The site on this GUN4 domain-containing protein posed a mixed chemical problem. A helical face of alanines and a tyrosine offered nonpolar surface, but it also carried an arginine and bordered serine-rich loops, whose polar groups are costly to bury without hydrogen-bond partners. A 69-residue minibinder had to accommodate both kinds of surface. All structures and outcomes here were computed by a structure prediction model, not measured, and real binding may differ.

Target sequence: MSQQLPDEHYQTLSNYLESNQWKEADQATTLLMQQSSTDLLILDELWTRFSAGRFGFSIQSQIWQEVGCAIAAPPHYNYSSSWESGDSDFEQEKIDKFAQRVGWINNRSQWVGYEDLNFSLNAPYGHLPIGHGRSMGSLIRRFSYIVAAKNV

Starting binder: PREELERLAREFLRGRIDFQDYARRVARIEGRPLDKELLAEALQIADEVIAKDPEFADALFFDDDDDDQ

Co-folded model of the target and the binder:
Amino acid sequence: MSQQLPDEHYQTLSNYLESNQWKEADQATTLLMQQSSTDLLILDELWTRFSAGRFGFSIQSQIWQEVGCAIAAPPHYNYSSSWESGDSDFEQEKIDKFAQRVGWINNRSQWVGYEDLNFSLNAPYGHLPIGHGRSMGSLIRRFSYIVAAKNV
Amino acid sequence: PREELERLAREFLRGRIDFQDYARRVARIEGRPLDKELLAEALQIADEVIAKDPEFADALFFDDDDDDQ
């Protein structure tokens, strides 16, 4: 990389994470993710570092893979199959398993609204950040990128 | 080549190719190595497609935001 992270761009997030202001850190992450200049790997490093590995895109992507959600074409699917067309019902059951593991679905099988999330270190591994959306499209795009970046 | 890069980004966003395959094709088209800078650029292209094409973006995220649940 020819250019380092602009310290001021990420400083507000860093301050919230360092002071254990997890909700504010998530809101700052959401705003940062809406900016095209933001490096998701830097967000992941900050969240991972200040949560001692409890939070971040890395642990979320690890859990995503463990429950069998696709990052690449799954070994059980034909690579040219229609599920790759983007309209497939693929992975809804596995996405629900992911959401259960990270605490986005509660013990009554209901998706937890943003204001009812656990913004503390007592939350499950991978509970935060929520960032810019929890839609399937957002998670696939985000986790596919994080996994790819770690393999280069 | 920008039009082809955006076509590939749409294929990735539709789930037809994974991000690694998409990024490899971007690297090939641009004659660049597959490194973190290239991956970040490939992701930025996808984000720009989402931002400039709200009809495409609505179709992409509609099923995940079903308020009936």

Initially, binder F19, L39 and L43 gathered around target Y145, while binder L34 and K36 reached target V152. Target R141 lay against binder F12 and L13 and formed a salt bridge with binder D47. Each mutant was compared with the parent sequence, meaning the best design up to that point.

## Mutant 1: D18L/D47Q

D18L/D47Q scored below the parent sequence. Binder D18, in a loop, had grazed target A72, and D47 in helix 3 had paired with target R141. The mutant could not be placed reliably on the target. Loss of the salt bridge may have contributed, but the substitutions were not tested separately.

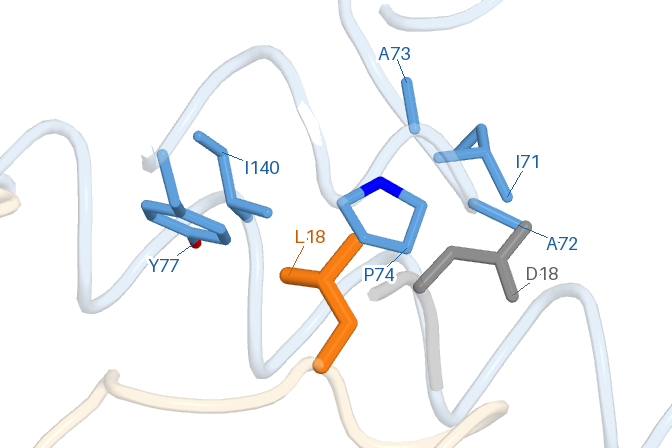
D18L near target I71, A72 and A73, with the old side chain in gray, the new one in orange and target residues in blue. In every panel, a dashed line is a polar contact in that particular model; some don't hold up in repeat predictions, and the text doesn't count them.

## Mutant 2: L39A

The predicted effect of L39A was negative. This helix 3 leucine had rested against target Y145, A148, A149 and V152, and the mutant had no dependable binding mode. Alanine was probably too short to cover that largely nonpolar patch.

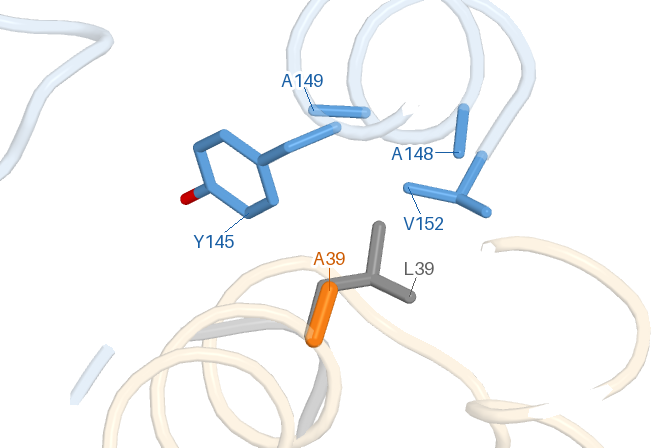
L39A laid onto the parent pose, with target Y145, A148, A149 and V152.

## Mutant 3: K36R

K36R left predicted affinity about the same and was not kept. In a shifted pose, this helix 3 position retained target L41 but exchanged contact with V152 for a salt bridge to target D39, while binder Q44 reached target S36. The gains and the loss may have offset each other.

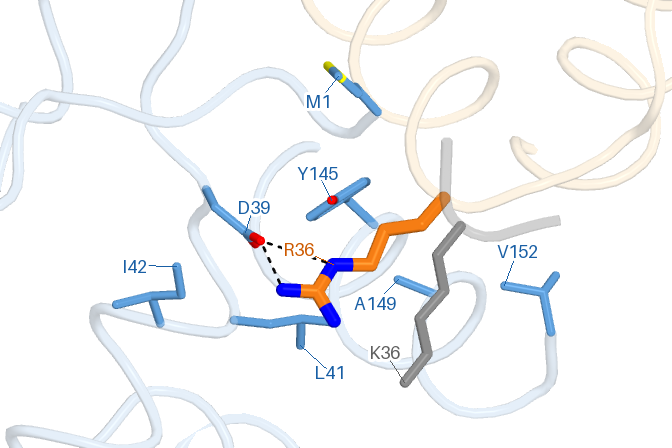
K36R with target D39, L41 and V152.

## Mutant 4: D18N

D18N was computed to be neutral, so the parent sequence stood. Where aspartate had only brushed target A72, asparagine settled against A72 and A73, but the binder moved and its L34 left target V152. The charge at position 18 appeared dispensable.

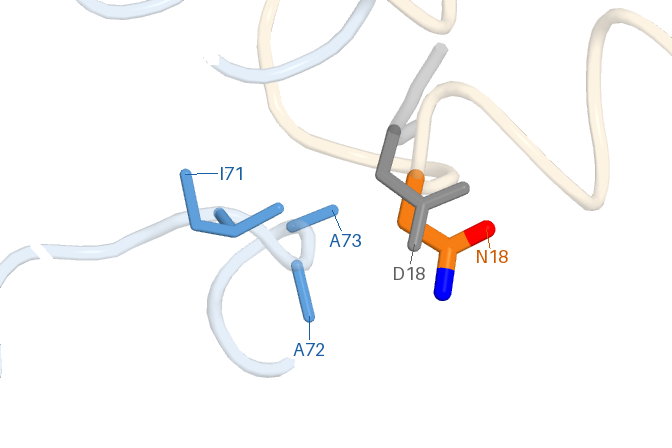
D18N beside target I71, A72 and A73.

## Mutant 5: D21L

Predicted affinity was lower for D21L. Binder D21, in helix 2, had made no persistent contact with the target, and the mutant's placement was uncertain. The contacts did not explain this result.

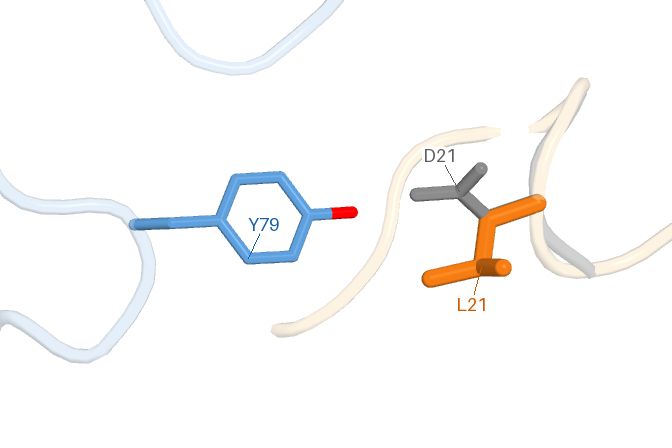
D21L superimposed on the parent pose, with target Y79.

## Mutant 6: L39Y/D47S

L39Y/D47S was computed to be unfavorable. It altered both the leucine facing target Y145, A148, A149 and V152 and the aspartate paired with target R141, and no reliable complex emerged. Tyrosine may have been too bulky for the patch, or serine too short to reach the arginine.

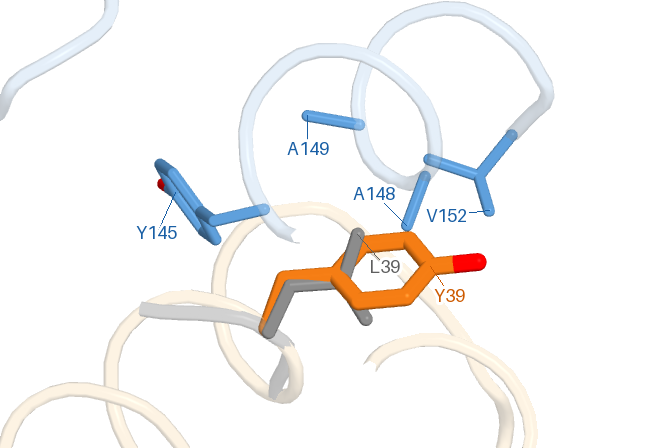
L39Y laid onto the parent pose, among target Y145, A148, A149 and V152.

## Mutant 7: L13E/L39A

L13E/L39A had a negative predicted effect. Binder L13, in helix 1, had lain against target R141. Glutamate could in principle pair with that arginine, but the model found no convincing arrangement. Since L39A was unfavorable alone, this mutant revealed little about E13.

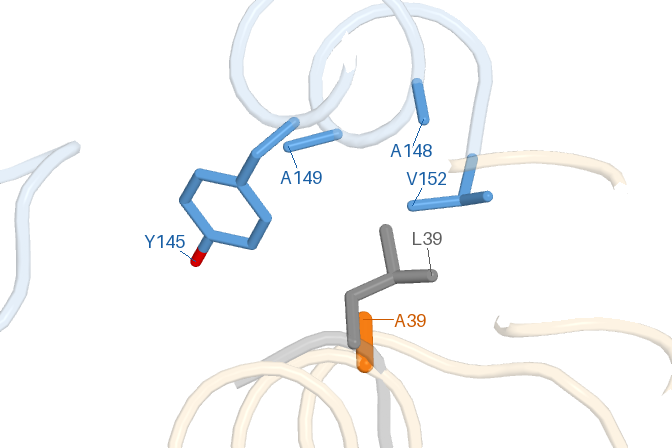
L39A from the double mutant, overlaid on the parent pose with target Y145, A148, A149 and V152.

## Mutant 8: D66L

Predicted affinity was higher with D66L, which entered the parent sequence. The aspartate, in the binder's acidic C-terminal tail, had lacked a stable partner. In a shifted pose, leucine lay against target W111 and R134. An indole ring and the aliphatic stem of an arginine both suit a nonpolar neighbor, so leucine probably gave the tail an anchor.

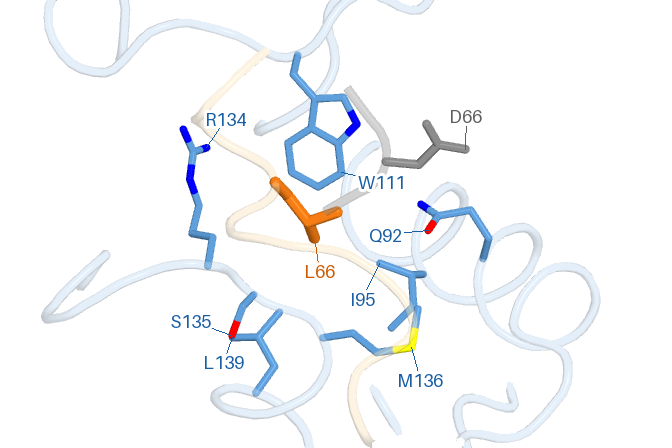
D66L with target W111, R134 and S135, the previous binder laid onto the new pose.

## Mutant 9: L34M

L34M scored below the parent sequence. The loop leucine had touched target V152, whereas methionine found no lasting contact. The pose also changed, separating binder L66 from target R134, so the cost may have arisen partly far from the substitution.

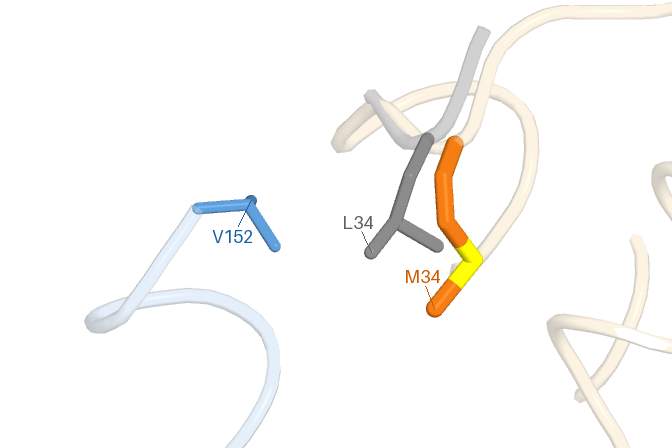
L34M and target V152.

## Mutant 10: L13N

The predicted effect of L13N was large and positive, and it was carried forward. Nonpolar contact with target R141 gave way to a hydrogen bond, for which an amide oxygen and a guanidinium group are well matched.

As the binder repositioned, its G15 formed a backbone-to-backbone hydrogen bond with target A73, its D18 met target I71, and its F19 backbone bonded to target S144. Binder L39 lost target Y145, and binder F61 lost target G137. The benefit probably reflected this wider reseating as well as the new bond to R141.

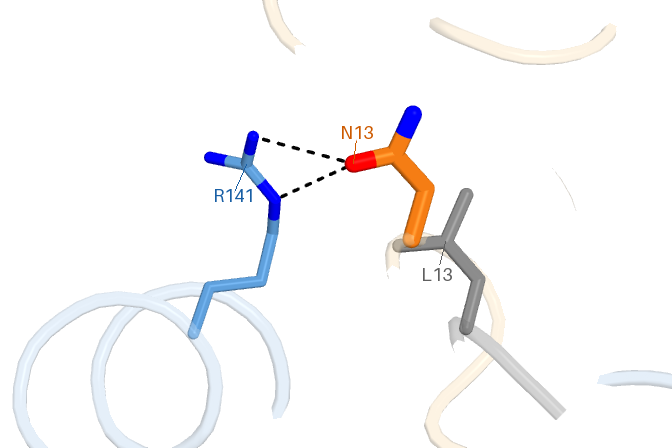
L13N and target R141.

## Mutant 11: G15I/D63Q/L66N

G15I/D63Q/L66N scored far below the parent sequence. All were loop positions: binder G15 had bonded to the backbone of target A73, D63 had bonded to that of target G137, and L66 had covered target W111, R134 and S135. No trustworthy pose remained. Isoleucine may have distorted a turn suited to glycine, and asparagine may have undone the tail's nonpolar anchor, but the individual effects were unresolved.

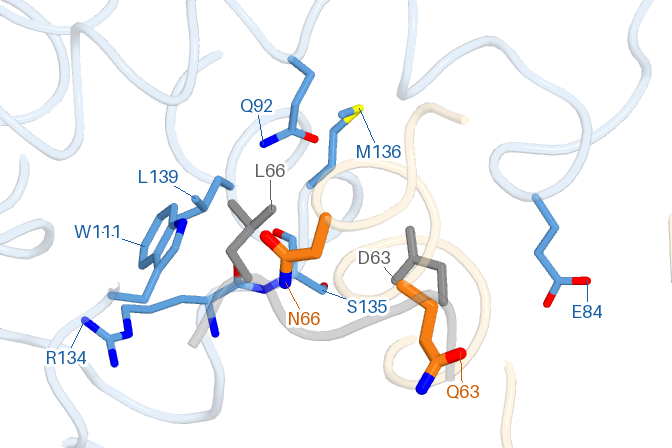
L66N and D63Q laid onto the parent pose, near target W111, R134 and S135.

## Mutant 12: L34V/D47N

L34V/D47N was computed to be favorable and became the parent sequence. The shorter V34 only skimmed target V152. Binder N47 replaced the salt bridge to target R141 with a hydrogen bond, and also lay against target S36 and bonded to its backbone. Binder L43 gained target L40, and binder Q44 gained target S36 and S37.

An amide can both donate and accept hydrogen bonds, which may suit a position between an arginine and a loop backbone. Neither substitution was isolated, but the salt bridge was evidently not essential in this background.

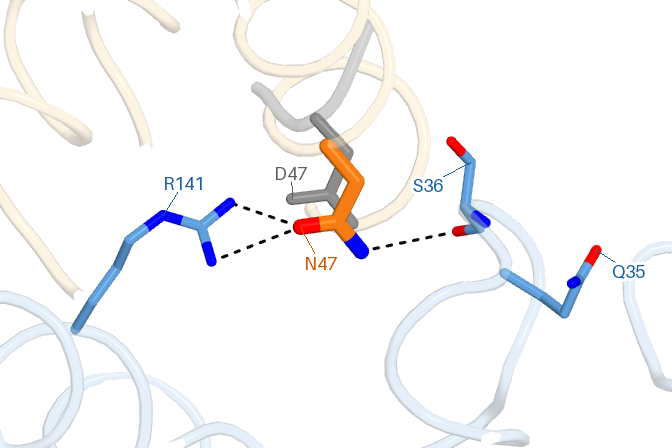
D47N with target Q35, S36 and R141.

## Mutant 13: L43H/A59E/F62E

L43H/A59E/F62E scored above the parent sequence, and all three substitutions were retained. H43 kept leucine's contacts with target L40 and Y145. In helix 4, where alanine had lacked a steady partner, E59 met target S82 and hydrogen-bonded to its backbone. Loop residue 62 gave up target H132 and only grazed S135. Elsewhere, binder L60 gained target S138, and binder K36 lost target L41. The bond to S82 was a plausible contributor, although no single substitution could be credited.

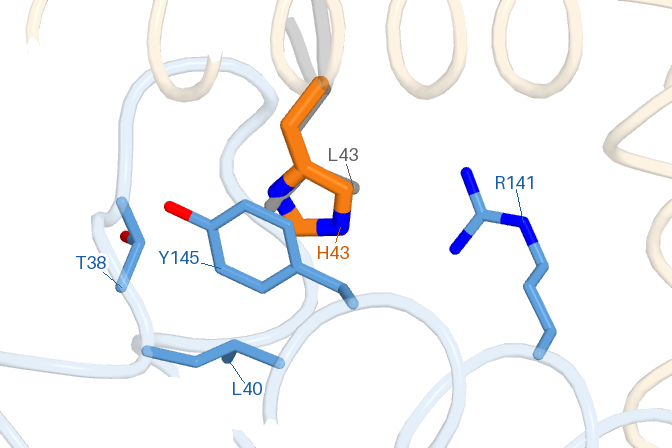
L43H among target T38, L40, R141 and Y145.

## Mutant 14: L60Q

L60Q scored about level with the parent sequence and was not adopted. The helix 4 leucine had contacted target G137 and S138 and bonded through its backbone to S135, whereas glutamine hydrogen-bonded to target H132.

In the shifted pose, binder N13 and N47 lost their side-chain bonds to target R141, although N13 now lay against it and bonded through its own backbone. Binder F12 gained target S144, and binder F61 lost target H132. These exchanges apparently balanced.

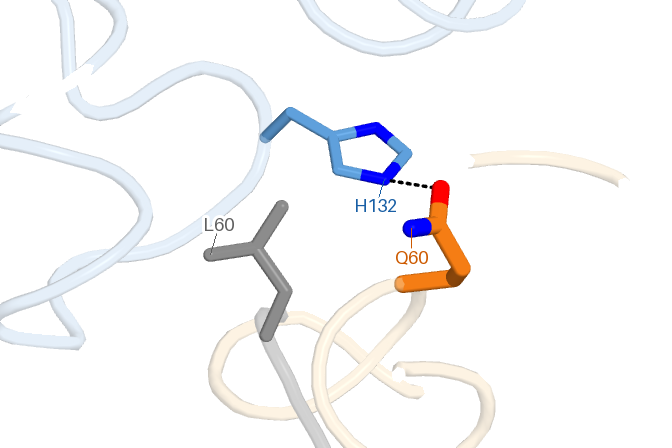
L60Q and target H132, with the previous binder laid onto the new pose.

## Mutant 15: F19I/Q69L

Predicted affinity was lower for F19I/Q69L. In helix 2, I19 still touched target S144 and A148 but lost Y145 and the backbone bond to S144. Binder position 69 had no regular partner in either form. The binder shifted, its G15 released target A73, its D18 moved from target I71 to A72, and its N13 traded the side-chain bond to target R141 for a backbone bond and packing. Removal of the aromatic ring was the likelier cause, though it was not tested alone.

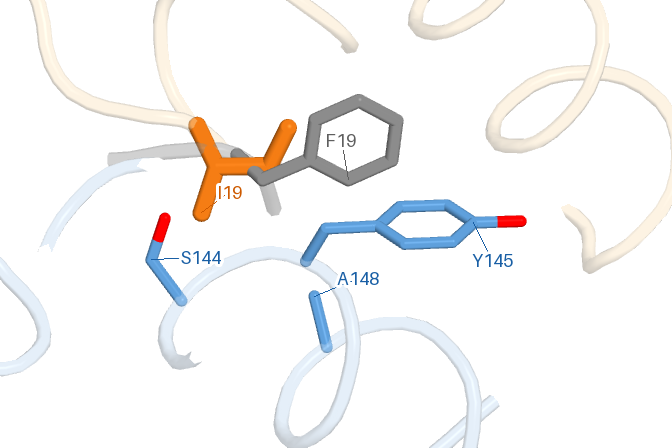
F19I with target S144, Y145 and A148.

## Mutant 16: H43I

H43I was computed to be strongly unfavorable. Histidine had spanned target L40 and Y145, whereas isoleucine contacted R141 and Y145. The accompanying shift broke the links from binder N13, G15 and D18 to target R141, A73 and I71, respectively. Leucine had been tolerated here, so the problem was probably isoleucine's β-branched shape more than its nonpolar character.

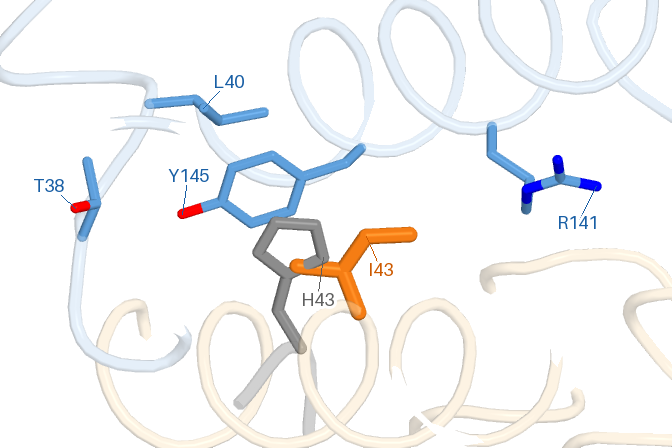
H43I among target T38, L40, R141 and Y145.

## Mutant 17: D63G

The predicted effect of D63G was negligible, and the parent sequence was retained. The tail aspartate had touched target G133 and bonded to the backbone of target R134, while glycine made no consistent contact. Those interactions apparently contributed little net benefit.

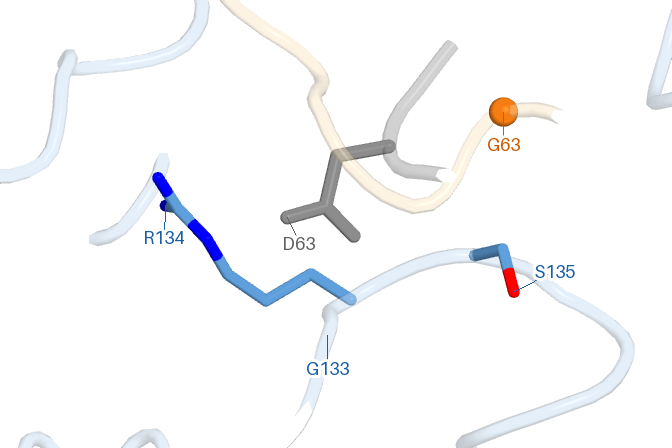
D63G beside target G133, R134 and S135.

## Mutant 18: R16L

R16L scored below the parent sequence. Neither side chain at this loop position engaged the target steadily, yet binder L60 lost its backbone bond to target S135 and its contact with S138. Local contacts offered no explanation for that distant change.

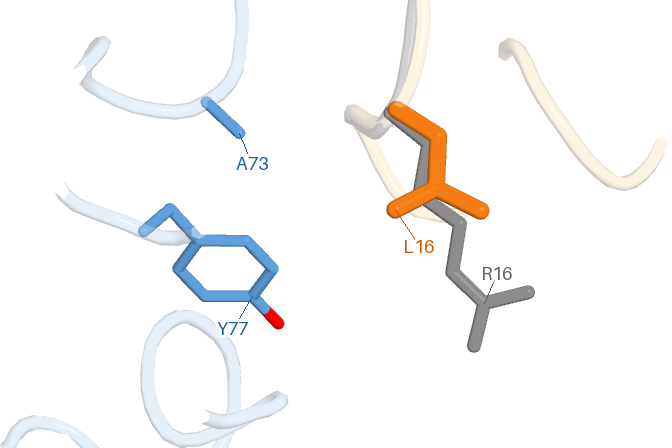
R16L with target A73 and Y77.

## The final design and the target's preferences

The best design was mutant 13, which carried L13N/L34V/L43H/D47N/A59E/F62E/D66L. It scored far above the starting binder, and its interface was predicted with confidence.

Final binder: PREELERLAREFNRGRIDFQDYARRVARIEGRPVDKELLAEAHQIANEVIAKDPEFADELFEDDDLDDQ

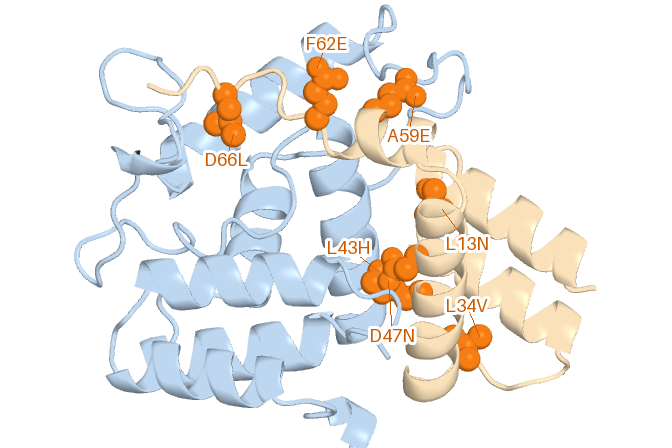
The whole final complex, with the target in pale blue, the binder in pale orange and side chains that differ from the start as orange spheres.

The predictions favored nonpolar coverage of the target's helical face, with an aromatic ring at binder position 19 against target Y145 and A148, and leucine at 39 against target A149 and V152. Histidine or leucine at 43 spanned target L40 and Y145. Around target R141, they favored neutral hydrogen-bonding amides, most clearly asparagine at binder position 13 and less certainly at 47, with binder F12 and I50 lying against the arginine.

At the target's loops, the favored design placed binder G15 at the backbone of A73, binder L60 and F61 at S138, and a leucine at binder position 66 against W111 and R134. Binder E59 at target S82 was supported only in combination, while positions 36, 60 and 63 tolerated the single substitutions tried. The predictions argued against alanine at 39, isoleucine at 43, methionine at 34 and leucine in place of binder R16 or D21, and more tentatively against replacing binder G15 or F19.